Substitutions in a minibinder directed at a YmaF family protein

Target, a YmaF family protein: MEIPVTGFMISNNEDDPMHSHSLYIMSWDGKPVHVHHISGVTSFADGHHHKYVGTTAPALSGVPHTHQYFTFTSVNDGHRHEIRGVTGPDIPLPNGGHFHEFHGVTTVSGRTPHSHSYSGRTSR

Starting minibinder, 67 residues: DFKKLFKKMLKIFKDFKKTGDKKKFKKDMKKISKEMRKFAKKTKDDKEMILAAQNYNFLWALKEALN

Backbone model:
Amino acid sequence: MEIPVTGFMISNNEDDPMHSHSLYIMSWDGKPVHVHHISGVTSFADGHHHKYVGTTAPALSGVPHTHQYFTFTSVNDGHRHEIRGVTGPDIPLPNGGHFHEFHGVTTVSGRTPHSHSYSGRTSR
Amino acid sequence: DFKKLFKKMLKIFKDFKKTGDKKKFKKDMKKISKEMRKFAKKTKDDKEMILAAQNYNFLWALKEALN
């Protein structure tokens, strides 16, 4: 069995760090998929907070869906936290497209073990 | 560095395209996913962290589709 994966890969070995090396999946067995961007700042805990930026895992376009997501926070106060979860369902926008809401709690990290909460909405 | 890790991932896909060996492909994907996560956790370069996490997300979705 072949896995029909269509990907868009950008390879830039030495010249431009803005052209990222990444696997992209644009279609899944002939059905379109998509991703969203997530970003934000965690709650304040243990005297600090963290920024985060990431991209969700792909999900099927054109049907009710959610996205899994995974990233790390910025390093603040000498550590970072893992952000992992599943978004809420797709919320349509008036002019087309959609977004998702997300929330969760980071993994425990830091010299004094602690976690942060986070919430937001994805890019469209 | 991330470039070496990315090339390792590309070889996994090239080998699968050539052989069709789904069992080896699943095994190799599991390994490279762990390497992507470990790299993202340890790197001091925020851009490379984001790239590694992004690749992890796509590998995660692909692994689920194989099941």

The site was a broad surface of target strands and loops. Of the binder's three helices, helix 1 lay against target Ile3, Met9 and His21, and helix 2 reached Phe70, Phe72 and Arg80. Helix 3 ran from that aromatic patch, past target Thr55, to Leu23, Ile25 and Trp28. All structures and binding changes were computed, not measured. Each step began from the best design so far, termed the parent sequence.

Step 1 introduced Lys41Met+Glu64Trp. Lys41 had rested on target Phe72, and Glu64 had grazed Gln68. Predicted affinity worsened greatly. Met41 kept the Phe72 contact, Trp64 found no stable partner, and the binder shifted, losing contacts with target Ile3 and Phe70 while gaining one with Phe8. The altered fit may explain the loss.

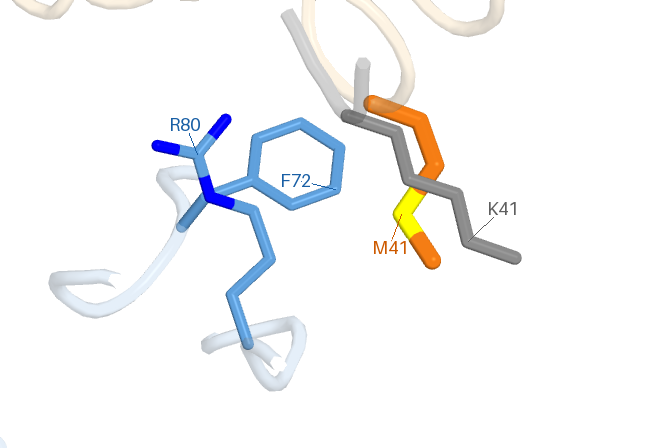
Lys41Met near target Phe72 and Arg80, with the old side chain gray, the new one orange and target residues blue. The close-ups each come from a single predicted structure, whose polar contacts are dashed; only those that persist from model to model count as bonds in the text.

Step 2 introduced Leu62Phe at a position touching target Trp28. The binder was predicted to hold on about as tightly as the parent sequence, which was retained. Phe62 met target Ile3, Val5 and Ile25 instead, apparently an even exchange of hydrophobic partners.

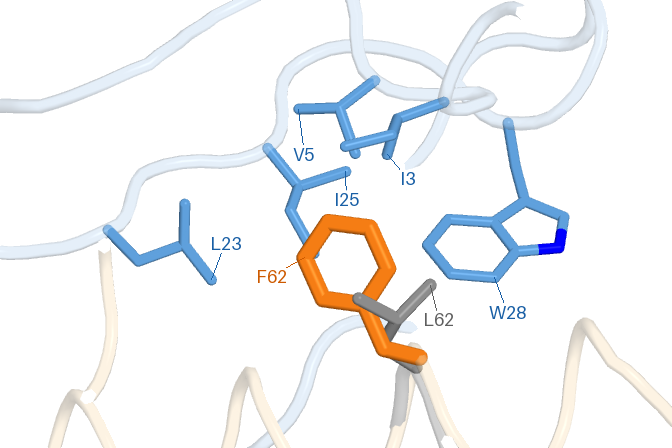
Leu62Phe with target Ile3, Val5, Ile25 and Trp28.

Step 3 introduced Lys41Tyr+Tyr56Trp. Lys41 had touched target Phe72, while Tyr56 had lain against Phe70 and Arg84 and hydrogen-bonded to the latter. The modelled complex appeared less stable than that of the parent sequence. Tyr41 added a contact with target Arg80, but Trp56, lacking a hydroxyl, made no bond to Arg84, and binder Gln54 lost its bond to target Thr55. These polar losses may have outweighed the added packing.

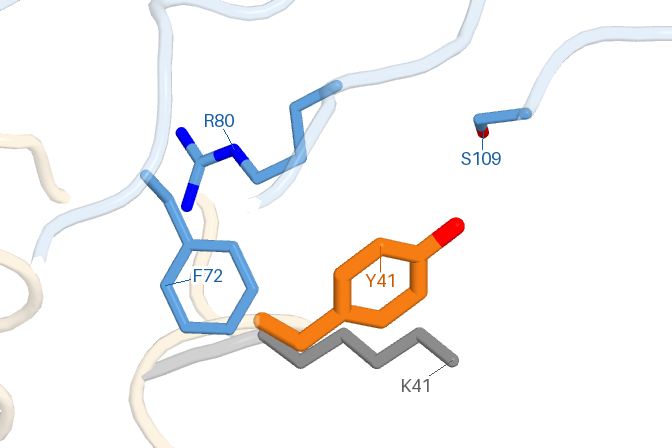
Lys41Tyr with target Phe72, Arg80 and Ser109.

Step 4 introduced Lys47Trp in helix 3, where the lysine had no persistent target contact. Predicted binding was sharply reduced, and the variant could not be placed reliably on the target. The contacts of the original residue did not explain this.

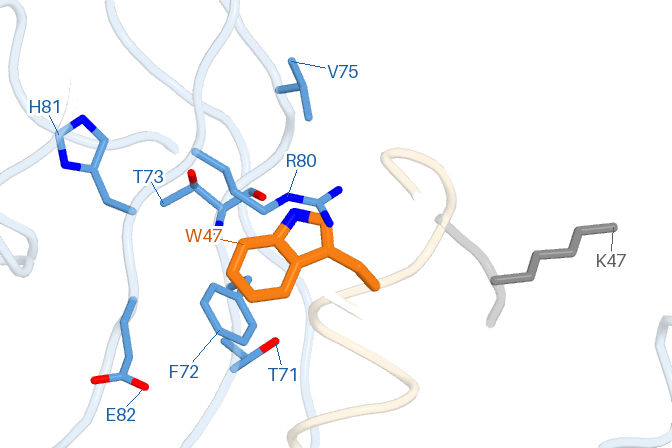
Lys47Trp superimposed on the parent pose, near target Phe72, Arg80 and Glu82.

Step 5 introduced Phe2Tyr+Phe58Met. Phe2 had touched target His21, and Phe58 had covered Leu23, Tyr24 and Ile25. The pair was expected to raise affinity, and this variant became the parent sequence. Tyr2 added a hydrogen bond to the His21 backbone and Met58 stayed against Leu23 and Ile25, although binder Gln54 lost its bond to target Thr55. The new hydroxyl, the more flexible methionine, or both may have helped.

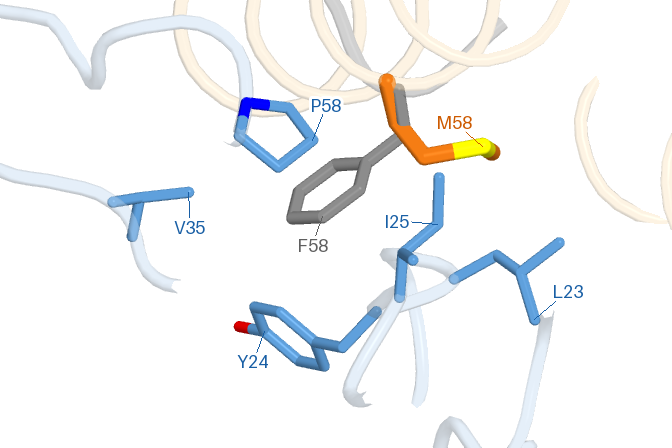
Phe58Met with target Leu23, Tyr24, Ile25 and Pro58.

Step 6 introduced Lys41Tyr+Asn57Trp. Lys41 had touched target Phe72 and bonded through its backbone to Arg80. Asn57 had hydrogen-bonded to the backbone of target Thr55 and Phe70. Computed affinity worsened greatly. Tyr41 preserved its position's contacts, whereas Trp57 spread over target Ala57, Gln68, Tyr69 and Phe70 without either bond. Leaving those backbone groups without their amide partner was a plausible cause.

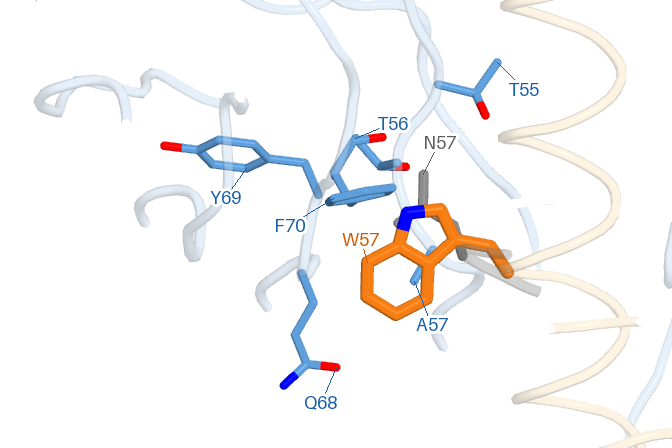
Asn57Trp with target Thr55, Ala57, Gln68 and Phe70.

Step 7 introduced Tyr2Phe+Trp60Arg. Tyr2 had bonded to the backbone of target His21, and Trp60 had leaned on Gln68. The binder was predicted to hold on about as tightly as the parent sequence, which was kept. Phe2 lost the hydrogen bond, while Arg60 gained one to Gln68 but brought positive charge near target Arg84. These effects may have cancelled, or each may have been small.

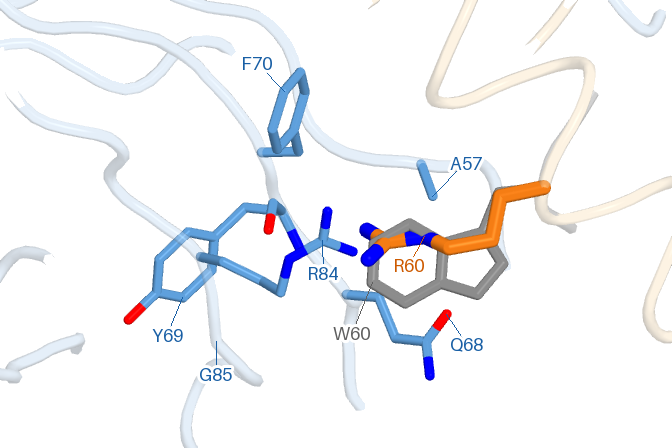
Trp60Arg with target Gln68, Phe70 and Arg84.

Step 8 introduced Leu51Ser+Gln54Leu. Leu51 had only brushed target His21 and Ser22, and Gln54 had lightly touched Ser22, Tyr24 and Thr55. The modelled complex appeared far less stable, with no dependable binding orientation. Such light contacts explained little, though reversing the polarity of both helix 3 positions may have spoiled the fit.

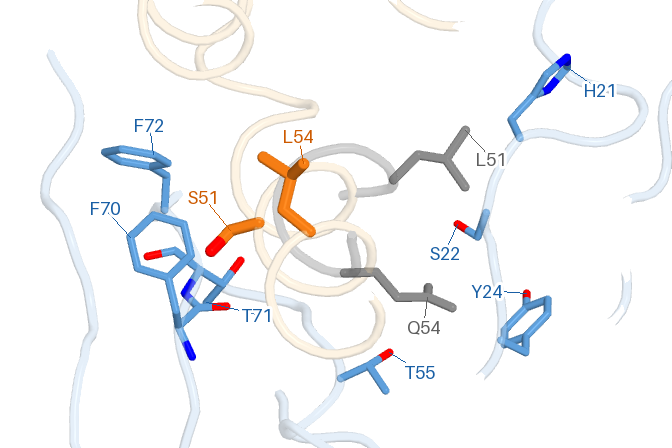
Leu51Ser+Gln54Leu superimposed on the parent pose, near target His21, Ser22, Tyr24 and Thr55.

Step 9 introduced Asn55Glu+Ala61Phe. Asn55 had hydrogen-bonded to the backbone of target Leu23, and Ala61 had sat against Trp28 and Pro58. Predicted binding was greatly reduced, and the binder's placement became uncertain. Glutamate lacks asparagine's hydrogen-bond donor and phenylalanine needs much more room than alanine, so either could have been responsible.

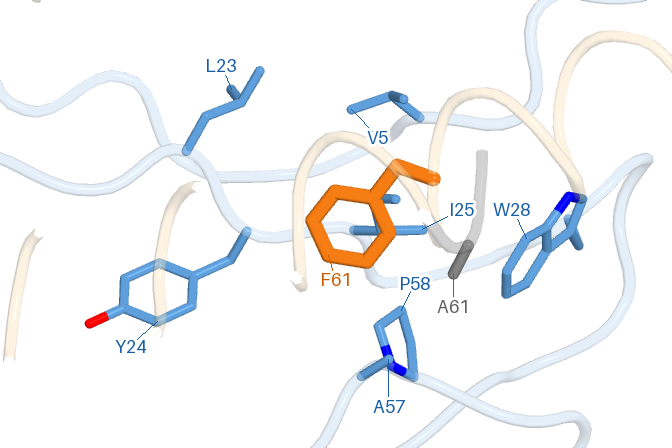
Ala61Phe superimposed on the parent pose, near target Ile25, Trp28 and Pro58.

Step 10 introduced Phe6Met+Ala40Val. Phe6 had contacted target His21 and Ser22, while Ala40 had touched Phe72 and bonded through its backbone to Arg80. The pair was expected to lower affinity substantially. Met6 kept the same partners and Val40 additionally reached target Phe70, but binder positions 40 and 41 both lost their backbone bonds to Arg80. The branched valine may have held the end of helix 2 away from that arginine.

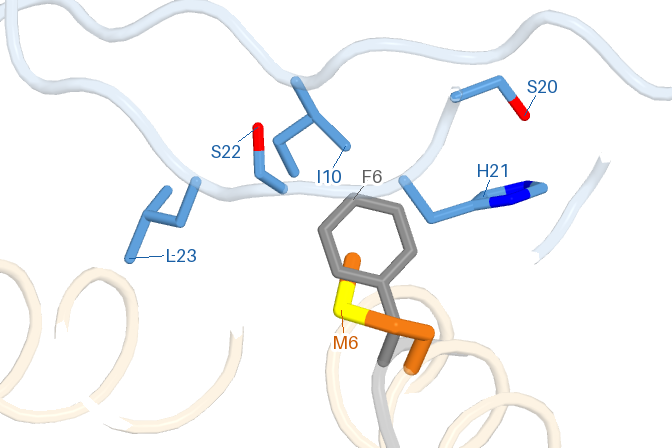
Phe6Met with target Ile10, His21 and Ser22.

Step 11 introduced Gln54Leu+Glu64Tyr. Gln54 had skimmed target Ser22, Tyr24 and Thr55, and Glu64 had no lasting partner. Predicted affinity worsened greatly, and no reliable arrangement emerged. Together with step 8, this suggested that leucine suited these hydroxyl-bearing neighbours poorly, although neither step isolated it.

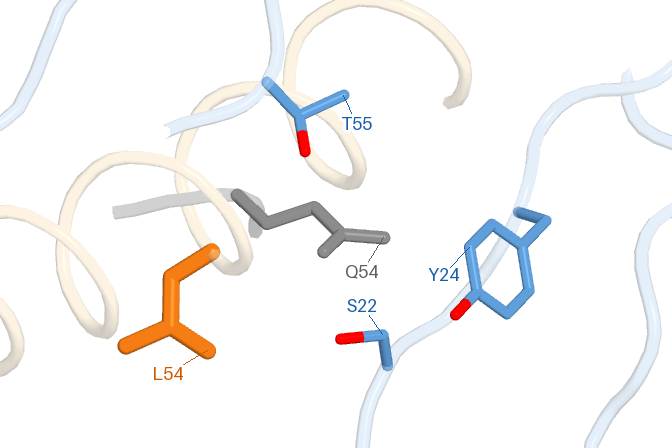
Gln54Leu superimposed on the parent pose, near target Ser22, Tyr24 and Thr55.

Step 12 introduced Phe13Lys+Phe16Trp in helix 1, where the two rings had touched target Leu23 and Ile3, respectively. The binder was predicted to hold on far more loosely than the parent sequence, and its position was unresolved. A charge at 13 or extra bulk at 16 may have disturbed hydrophobic packing, at the interface or within the binder.

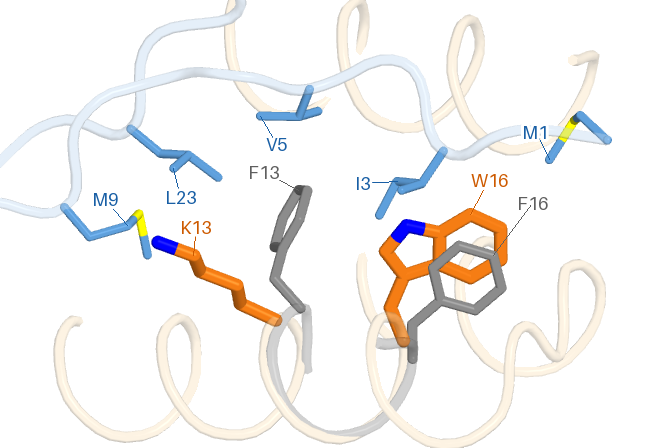
Phe13Lys+Phe16Trp superimposed on the parent pose, near target Ile3, Val5 and Leu23.

Step 13 introduced Leu10Arg+Arg37Asn. Leu10 had no consistent target contact, whereas Arg37 had lain on target Phe70 and formed a salt bridge with Glu82, close to Arg84. The modelled complex appeared much less stable, and new contacts could not be assigned. Short, neutral asparagine probably could not replace the arginine, though the charge at position 10 may also have been harmful.

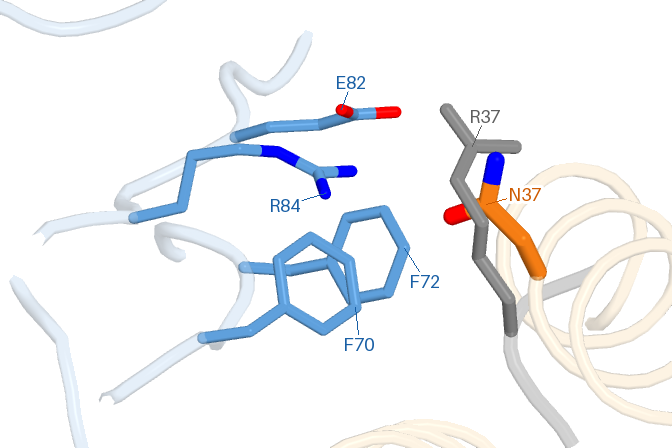
Arg37Asn with target Phe70, Phe72, Glu82 and Arg84.

Step 14 introduced Asn57Leu+Ala65Val. Asn57 had bridged the backbone of target Thr55 and Phe70, and Ala65 had touched Trp28. Computed binding was sharply reduced, without a well-defined pose. Leucine's side chain cannot form hydrogen bonds, which pointed to the Asn57 amide as in step 6, although crowding by Val65 was not excluded.

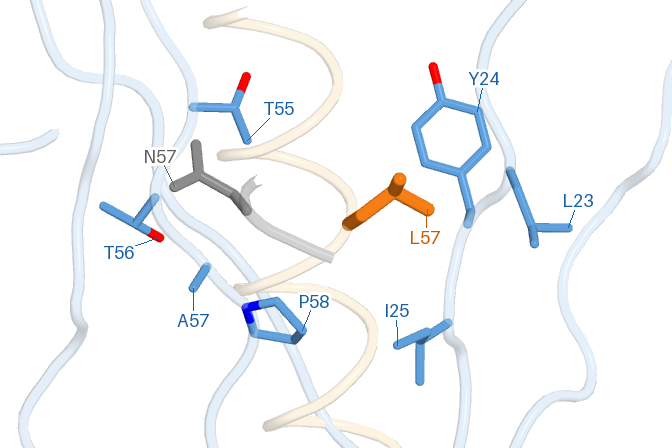
Asn57Leu superimposed on the parent pose, near target Thr55, Thr56 and Ala57.

Step 15 introduced Ala53Met in helix 3, where the alanine had touched target Phe70. The substitution was expected to raise affinity and was carried into the parent sequence. Met53 extended across target Phe70, Thr71 and Phe72, and helix 1 gained contacts with Met1, Val5 and Ile10. Better coverage of the aromatic patch probably outweighed the loss of binder Arg37's salt bridge to target Glu82 and binder Tyr56's contacts with target Arg84.

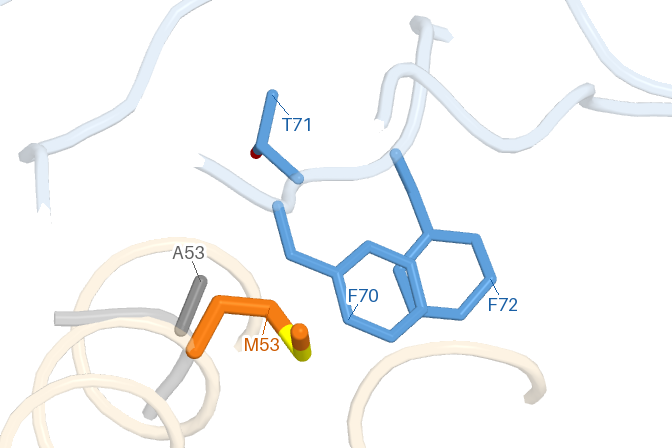
Ala53Met with target Phe70, Thr71 and Phe72.

Step 16 introduced Lys17Arg+Leu62Phe. Lys17 had touched target Ile3, and Leu62 had by now settled among Val5, Phe8, Ile10 and Ile25. Predicted affinity was essentially maintained, and the pair was not adopted. Arg17 met target Phe8, and Phe62 contacted Ile3, Pro4, Phe8, Leu23, Ile25 and Trp28. As in step 2, this hydrophobic surface seemed to accept either side chain at 62.

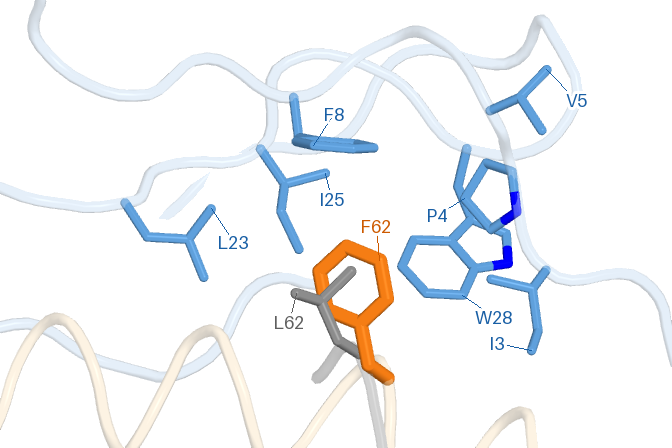
Leu62Phe with target Ile3, Phe8, Ile25 and Trp28.

Step 17 introduced Lys17Arg alone, replacing the lysine beside target Ile3. The binder was predicted to hold on about as tightly as the parent sequence, which again stood. Arg17 made only glancing contact with target Met1, Glu2 and Ile3, suggesting that packing here contributed little.

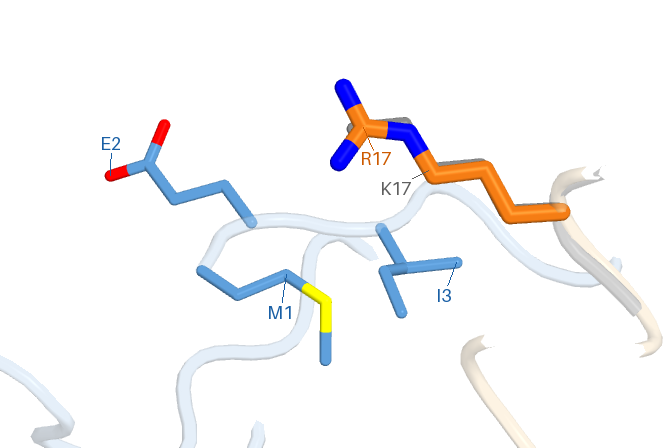
Lys17Arg with target Met1, Glu2 and Ile3.

Step 18 introduced Phe16Ser, replacing a ring that had rested on target Val5. The modelled complex appeared about as stable as before, and the parent sequence was kept. Ser16 scarcely reached target Ile3 and Val5, and binder Lys14 and Lys17 lost their contacts with target Met1 and Ile3. This edge of the interface was probably a minor contributor.

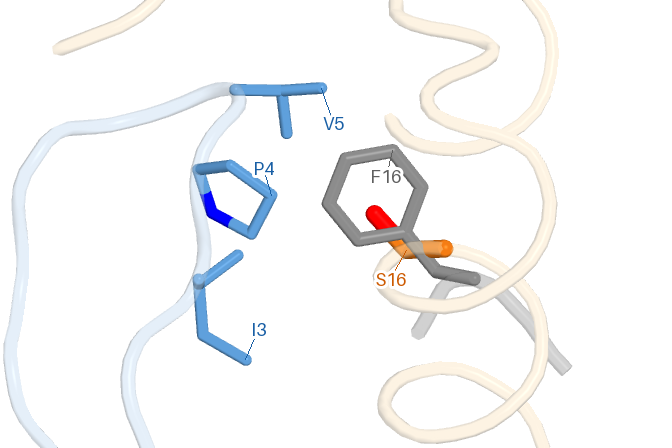
Phe16Ser with target Ile3, Pro4 and Val5.

The best design carried Phe2Tyr+Ala53Met+Phe58Met. It was predicted to bind far better than the starting minibinder, with a confidently modelled interface.

Final sequence: DYKKLFKKMLKIFKDFKKTGDKKKFKKDMKKISKEMRKFAKKTKDDKEMILAMQNYNMLWALKEALN

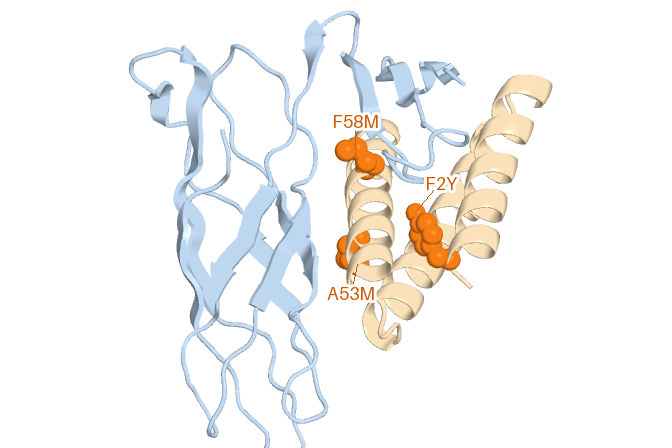
The final complex, with the target pale blue, the binder pale orange and the Phe2Tyr, Ala53Met and Phe58Met side chains as orange spheres.

Overall, the predictions favored an interface centred on helix 3, combining flexible hydrophobic side chains with hydrogen bonds to the target backbone. The clearest preference was for methionine over alanine at binder position 53, against target Phe70 and Phe72. Binder Met58, on target Leu23 and Ile25, and binder Tyr2, bonded to target His21, were favored as a pair. Evidence from double substitutions supported keeping the binder's amides at 54, 55 and 57, small residues at 40 and 61, a hydrophobic residue at 13, and Arg37, Lys41 and Tyr56 beside the aromatic patch. Position 62 accepted leucine or phenylalanine, 17 accepted lysine or arginine, and 16 did not need a ring. The predictions argued against tryptophan at binder position 47 and, less directly, against making the central amides hydrophobic, placing charges at hydrophobic positions in helix 1, or adding bulk at the expense of the backbone bonds to target Arg80.